# Minibinder substitutions against a VOC family protein

The target was a VOC family protein from Actinomycetes.

Target sequence: MDITRDIYSVTVVVEDLDRALAFYRDVLGCEVRMDAEPFPGSRLVEVAPPGSAVGIALLTRDSGLPLGVRYWTDDAERAHQALREAGVEPHQEVLRLDGMPPMFTLDDSEGNTVILLERPRPESSAGDGS

Starting binder sequence: SVDDEFKALFPSEEAFEEGIRKIIDKMIDYASKLLKKIEKRFKERGLPEKRLERIREIVKHIKEFLRRIKALPEVPSVDLLIPVPLHFLALDQN

The two are predicted to dock like this:
């Protein structure tokens, strides 16, 4: 089983989010896919070239948000178990909130945060009676 | 977009808006449960009260944000909610 399937987004740590956003949007031609700030200093901006499957998360170091690379996985619980069997202890159990991808974090060998998110799937008919 | 993908999960605009409000309720409930988990961990390990007070402040801000979003006359973009579970992950590392 593959633990990771694809990269969802790569974090770029920035000092000034407005300045960085202007660069990625206006100079590099990226689209802004998300810009959310629940409280001052917690802002998450996601940009990407049009049509790109992979995004760039623009975050400040003190945002309180995980700064690592975000990967898609096909099954977060199985990925979690596979990591433990390989001797890697994730930081949490899989977080499950309806309407959000299941997710958890871990450290790589160098201490960088890795974030795994379960890819949404259209649900097949149970029992395939359709 | 994230909004378009999320809306496609619902049969109508009315169901979509109700779904968002239910997600917000679950996030508020989870924030409270997570804080209790962290408080227990700090008490058991004798961890600094000053650090715990900062965590309480963050949880309070998240809940206030969620309540503001829920109170809006129209459901805003789901994109505004994306940072919340990420904050939960970061908090749970304490």
């Amino acid at each position: 089983m593959d633990i990771t399937r694809d990269i969802y987004s790569v974090t770029v740590v920035v000092e000034d989010l407005d300045r960085a956003l202007a660069f990625y949007r206006d100079v590099l031609g990226c689209e802004v896919r998300m810009d959310a700030e629940p409280f001052p200093g917690s802002r998450l901006v996601e940009v990407a070239p049009p049509g790109s499957a992979v995004g760039i998360a623009l975050l400040t170091r003190d945002s309180g948000l995980p700064l690592g690379v975000r990967y898609w996985t096909d099954d977060a619980e199985r990925a979690h178990q596979a990591l433990r069997e390989a001797g890697v202890e994730p930081h949490q159990e899989v977080l499950r909130l309806d309407g959000m991808p299941p997710m958890f974090t871990l450290d790589d060998s160098e201490g960088n945060t890795v974030i795994l998110l379960e890819r949404p799937r259209p649900e097949s008919s149970a029992g395939d009676g359709s | 977009s994230v909004d378009d993908e999320f809306k496609a999960l619902f049969p109508s605009e009315e169901a979509f808006e109700e779904g968002i409000r239910k997600i917000i309720d679950k996030m508020i409930d989870y924030a409270s449960k997570l804080l209790k988990k962290i408080e227990k961990r700090f008490k058991e390990r004798g961890l600094p009260e000053k650090r715990l007070e900062r965590i309480r402040e963050i949880v309070k801000h998240i809940k206030e944000f969620l309540r503001r979003i829920k109170a809006l006359p129209e459901v805003p973009s789901v994109d505004l909610l994306i940072p919340v579970p990420l904050h939960f992950l970061a908090l749970d590392q304490n």

Every structure and binding outcome here was predicted by computer, not measured.

## Ile23Val

The first design made the substitution Ile23Val in the binder's second helix, and predicted binding was essentially unchanged. Isoleucine had rested against the target's loop residues Asp98 and Gly99, which the shorter valine only grazed. That packing apparently mattered little, and the starting design remained our reference.

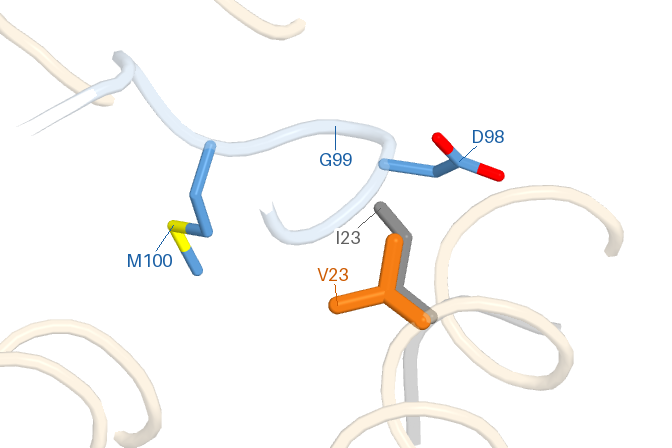
Ile23Val beside target Asp98, Gly99 and Met100, with the old side chain gray, the new one orange and target residues blue. Only one of the repeated predictions is pictured each time, with dashes for its possible hydrogen bonds; only those that persist from model to model count as bonds in the text.

## Phe10Tyr + Ile82Val

Phe10Tyr + Ile82Val gave a better predicted binder. Position 10, in a binder loop, made no lasting contact with either ring. In the fourth helix, valine lay against target Met34 just as isoleucine had. The contacts did not explain the gain, and both substitutions entered the reference.

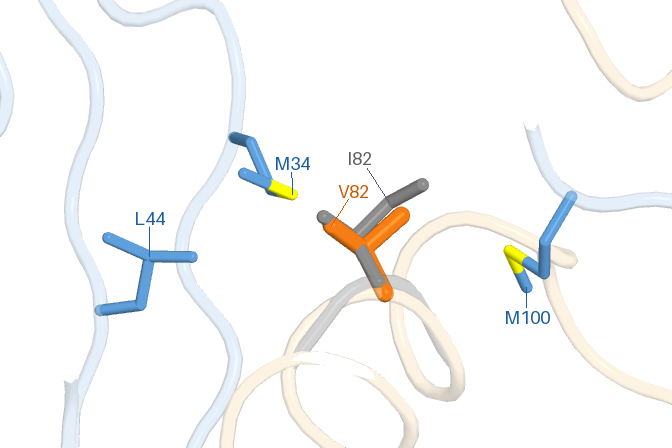
Ile82Val with target Met34, Leu44 and Met100.

## Phe88Met + Leu89Gln

With Phe88Met + Leu89Gln, predicted binding was far weaker. On the binder's fourth helix, Phe88 had covered target Leu95 and Leu97. Its neighbor Leu89 had nestled among target Leu95, Met103, Phe104 and Thr105, with a backbone hydrogen bond to target Gln92. The new design could not be placed reliably. Polar glutamine probably suited this largely hydrophobic patch badly, although losing the aromatic ring may also have hurt.

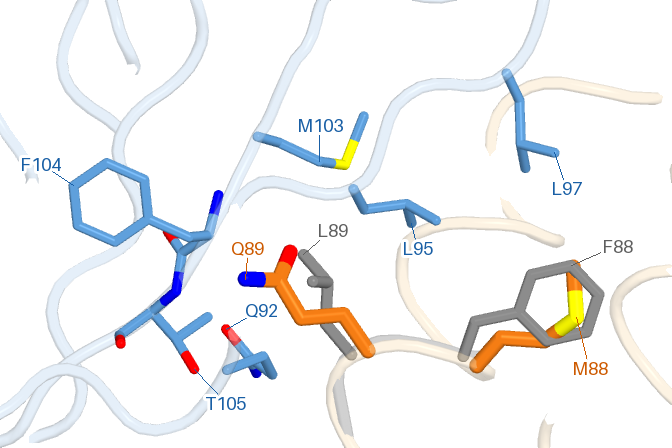
Phe88Met + Leu89Gln laid onto the reference pose, near target Gln92, Leu95, Leu97 and Met103.

## Asp92Tyr + Gln93Tyr

Near the binder's C terminus, Asp92Tyr + Gln93Tyr made a poorer predicted binder. Tyr92 kept the aspartate's contact with target Gln92 and also reached target His91, which binder position 93 touched before and after. So no lost contact accounted for the result. Perhaps this polar spot accommodated smaller side chains more readily than two bulky rings.

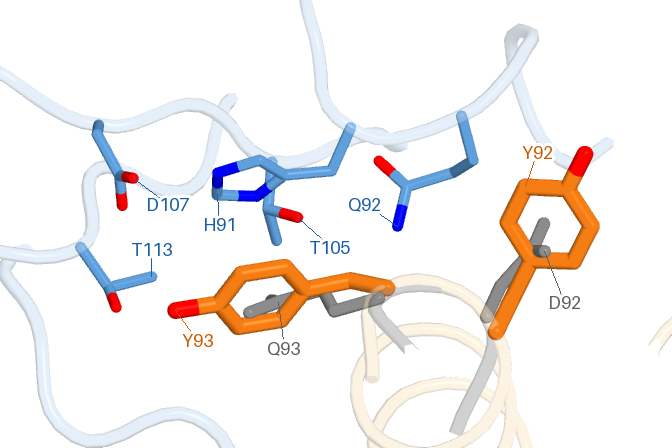
Asp92Tyr + Gln93Tyr with target His91, Gln92 and Thr105.

## His87Tyr

His87Tyr left predicted binding about where it was. The histidine, on the fourth helix, had touched target Phe39, Gly64 and Leu65 and hydrogen-bonded to the Gly64 backbone. Tyrosine kept those neighbors, added target Ser42 and Ser63, and bonded to the Ser63 backbone instead. The wider reach brought no advantage, and the reference kept histidine.

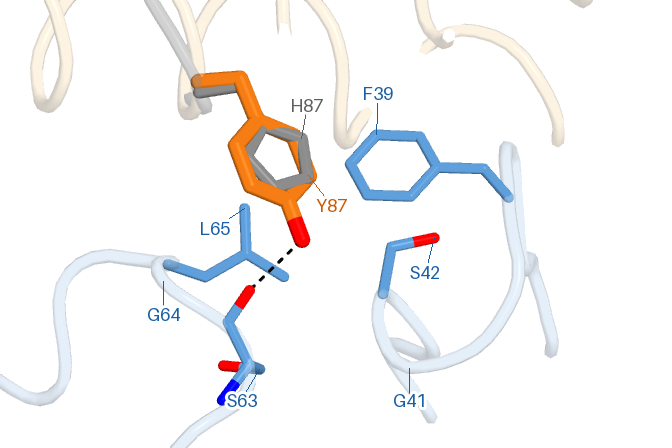
His87Tyr among target Phe39, Ser42, Ser63, Gly64 and Leu65.

## Asp79Ile + Ala90Val

Next came Asp79Ile + Ala90Val, a far poorer predicted binder. On the fourth helix, Asp79 had met target Met34, and Ala90 had met target Pro66. No dependable complex emerged afterward, so we could only infer a cause. Both replacements were beta-branched, which may have strained the helix or crowded its approach to the target.

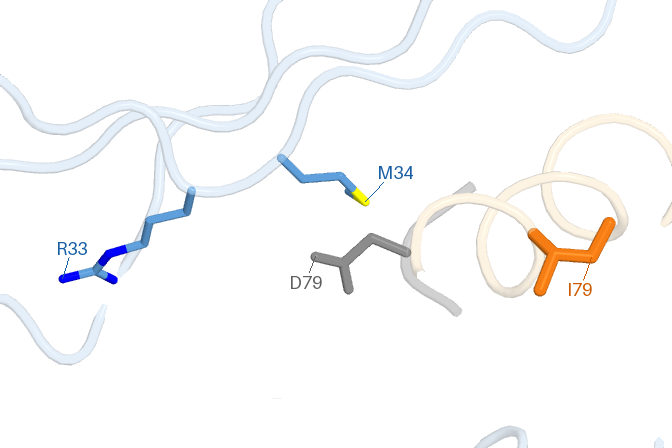
Asp79Ile superimposed on the reference pose, beside target Arg33 and Met34.

## His61Val + Asp79Phe

His61Val + Asp79Phe also made predicted binding much weaker, with no trustworthy placement of the binder. His61, in the third helix, had leaned on target Phe39, and binder Asp79 on target Met34. A hydrophobic residue at position 79 had now twice accompanied a large loss. That suggested a need for something small or polar, but a second substitution clouded each case.

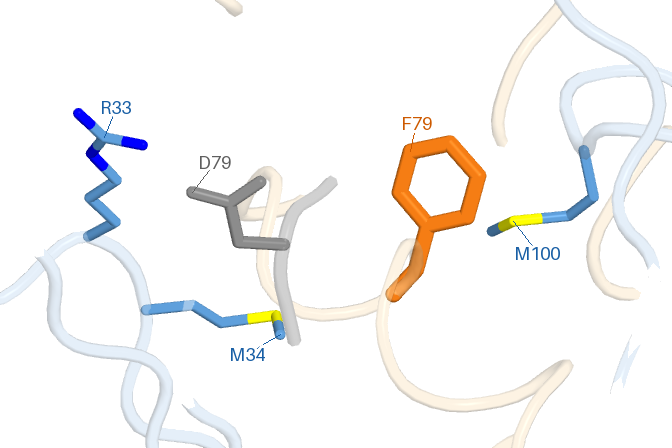
Asp79Phe laid onto the reference pose, with target Arg33, Met34 and Met100.

## Ile23Ala + Lys26Asp

Predicted binding with Ile23Ala + Lys26Asp was stronger, and this design became the reference. The local chemistry hardly explained it. Alanine only brushed target Asp98, and the lysine's salt bridge to that residue gave way to neighboring negative charges.

Elsewhere, however, binder Glu5 gained a salt bridge to target Arg119, and binder Phe6 settled onto target Met100 and Pro101, while the fourth helix lost contacts with target Met34 and Ala36. The pair may have let the binder sit differently, engaging its first helix.

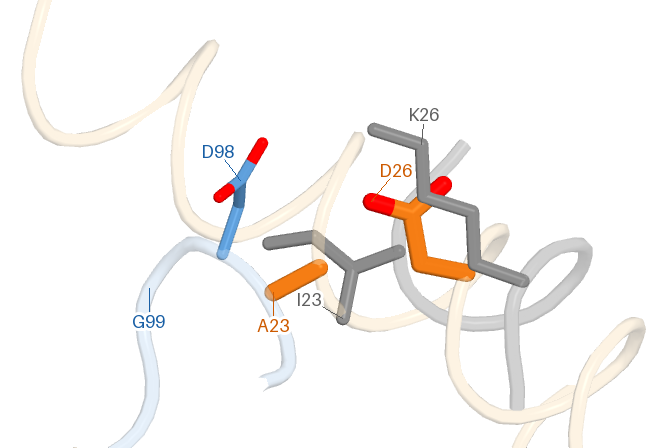
Ile23Ala + Lys26Asp beside target Asp98 and Gly99.

## Asp26Arg + Arg68Trp

Asp26Arg + Arg68Trp weakened predicted binding. Arginine at position 26 restored the salt bridge to target Asp98, but in the third helix, tryptophan lost the hydrogen bond from Arg68 to the backbone of target Pro38. The first helix also gave up contacts with target Arg119 and Pro120. Those losses plausibly outweighed the restored bridge, though neither substitution could be blamed alone.

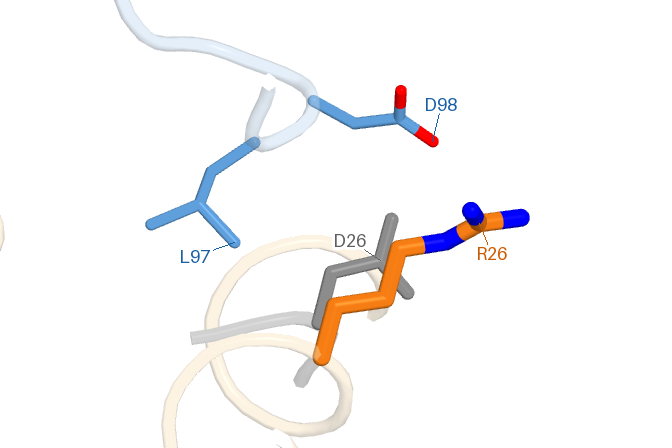
Asp26Arg near target Leu97 and Asp98.

## Leu9Met

In the first helix, Leu9Met alone produced a poorer predicted binder. Leucine had pressed against target Pro120 and Arg121, whereas methionine scarcely reached Pro120. Binder Phe6 lost that proline too, and contacts shifted along the fourth helix. The branched leucine seemed to seat the first helix better than a flexible chain did.

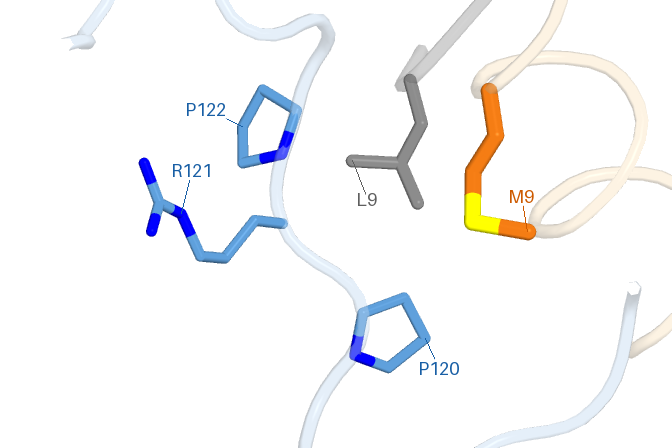
Leu9Met with target Pro120, Arg121 and Pro122.

## Pro83Asn

Pro83Asn strengthened predicted binding and was carried into the reference. Proline had only skimmed target Leu44 and Leu65, while asparagine made firmer contact with Leu44. Binder Asp79 regained target Met34 and binder Val82 reached target Tyr8, although binder His87 left target Phe39. Proline cannot donate a backbone hydrogen bond, so replacing it may have relaxed the fourth helix as well as improving the fit.

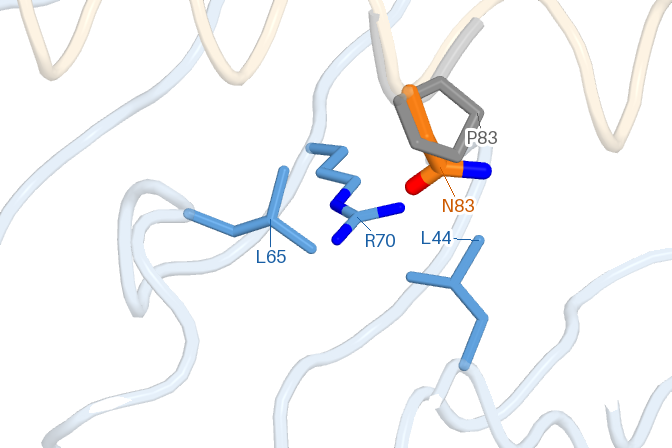
Pro83Asn among target Leu44, Leu65 and Arg70.

## Asp26Tyr

Asp26Tyr made no appreciable difference to predicted binding. It removed the negative charge next to target Asp98 and left a ring in only glancing contact. Any repulsion there had apparently cost little, and the reference stood.

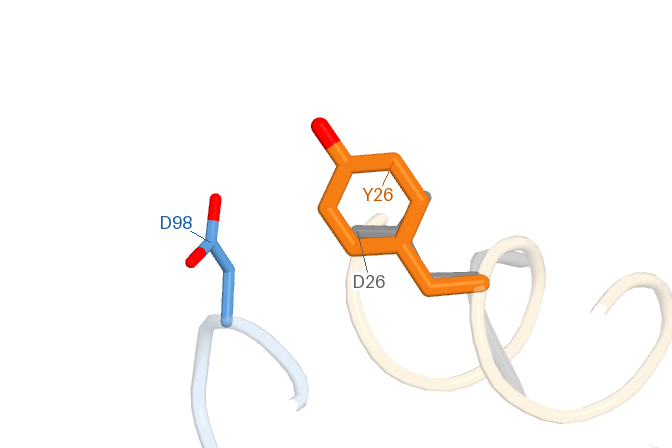
Asp26Tyr beside target Asp98.

## Pro85Asn

With Pro85Asn, predicted binding held about level. The proline had touched target Met100 and Met103, and asparagine exchanged Met100 for target Leu95. The third helix gained contacts around target Phe39, while binder Arg68 lost its hydrogen bond and binder Phe88 left target Leu97. These shifts may have canceled out, and this proline stayed in the reference.

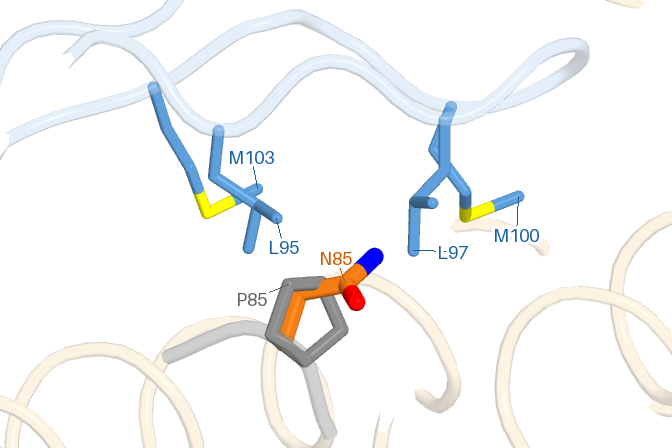
Pro85Asn with target Leu95, Leu97, Met100 and Met103.

## Leu86Ile + Asp92Glu

Leu86Ile + Asp92Glu was a comparable predicted binder and was not kept. Leucine had contacted target Met103, and isoleucine added target Leu65, Pro66 and Arg70. Glutamate preserved the aspartate's charge and its contact with target Gln92. Packing lost elsewhere, on target Phe39 and Leu95, possibly offset the additions.

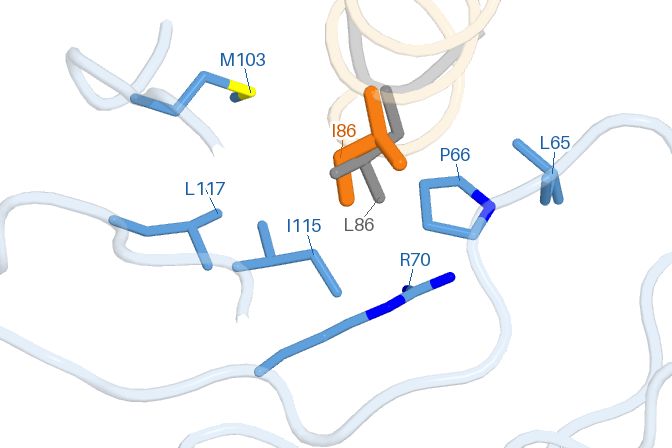
Leu86Ile among target Leu65, Pro66, Arg70 and Met103.

## Asp26Ser

After Asp26Ser, predicted binding was again much the same, so the reference did not change. Serine replaced the like-charge pairing with a hydrogen bond to target Asp98. With aspartate, tyrosine and serine faring alike, the earlier gain from Ile23Ala + Lys26Asp seemed unlikely to have required a negative charge.

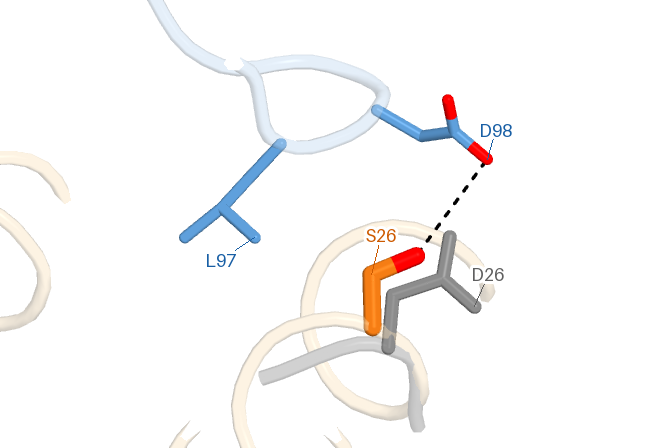
Asp26Ser near target Leu97 and Asp98.

## Leu86Met + His87Leu

Leu86Met + His87Leu roughly matched the reference in predicted binding and did not replace it. Methionine reached target Pro66, Arg70 and Leu117 instead of Met103. Leucine at position 87 stayed against target Gly64 and Leu65 without the histidine's hydrogen bond, which suggested that the bond was dispensable, at least in this pairing.

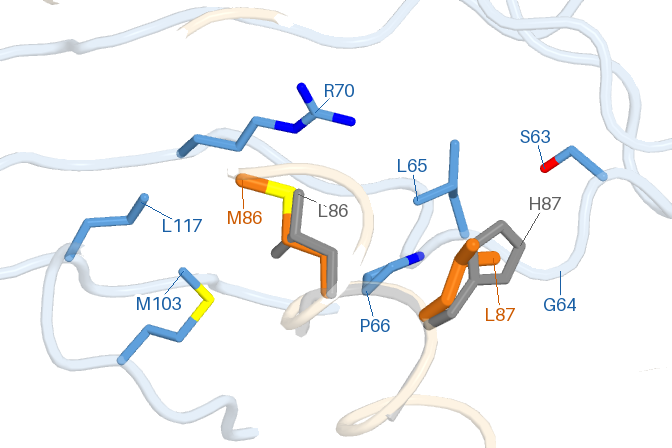
Leu86Met + His87Leu with target Gly64, Leu65, Pro66, Arg70, Met103 and Leu117.

## Phe10Tyr + Ile23Ala + Lys26Asp + Ile82Val + Pro83Asn

The best design overall carried these five substitutions and was a far better predicted binder than the start, with a confidently modeled interface.

Final binder sequence: SVDDEFKALYPSEEAFEEGIRKAIDDMIDYASKLLKKIEKRFKERGLPEKRLERIREIVKHIKEFLRRIKALPEVPSVDLLVNVPLHFLALDQN

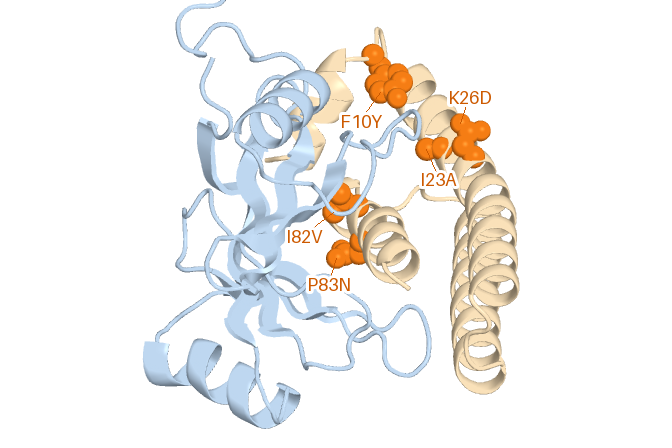
The whole final complex, with the target pale blue, the binder pale orange and side chains that differ from the start as orange spheres.

So what did the predictions favor? The binder's fourth helix carried much of the interface, with hydrophobic Phe88 and Leu89 on the target patch around Leu95, Leu97 and Met103. Asparagine was preferred to proline at binder position 83, and binder Asp79 ended up hydrogen-bonded to target Tyr8. In the first helix, leucine was preferred to methionine at position 9, joining aromatic Phe6 on target Pro120, while binder Glu5 paired with target Arg119. The third helix set His61, Phe65 and Arg68 against the target loop containing Pro38 and Phe39.

Binder positions 85 to 87 tolerated the alternatives tried, position 23 could be small, and position 26 needed no salt bridge to target Asp98. The warnings about the other positions came from paired substitutions, so individual blame remained uncertain. The predictions favored keeping Phe88 and Leu89 together, and avoiding hydrophobic residues at 79, valine at 61 or 90, tyrosines at both 92 and 93, and arginine at 26 combined with tryptophan at 68.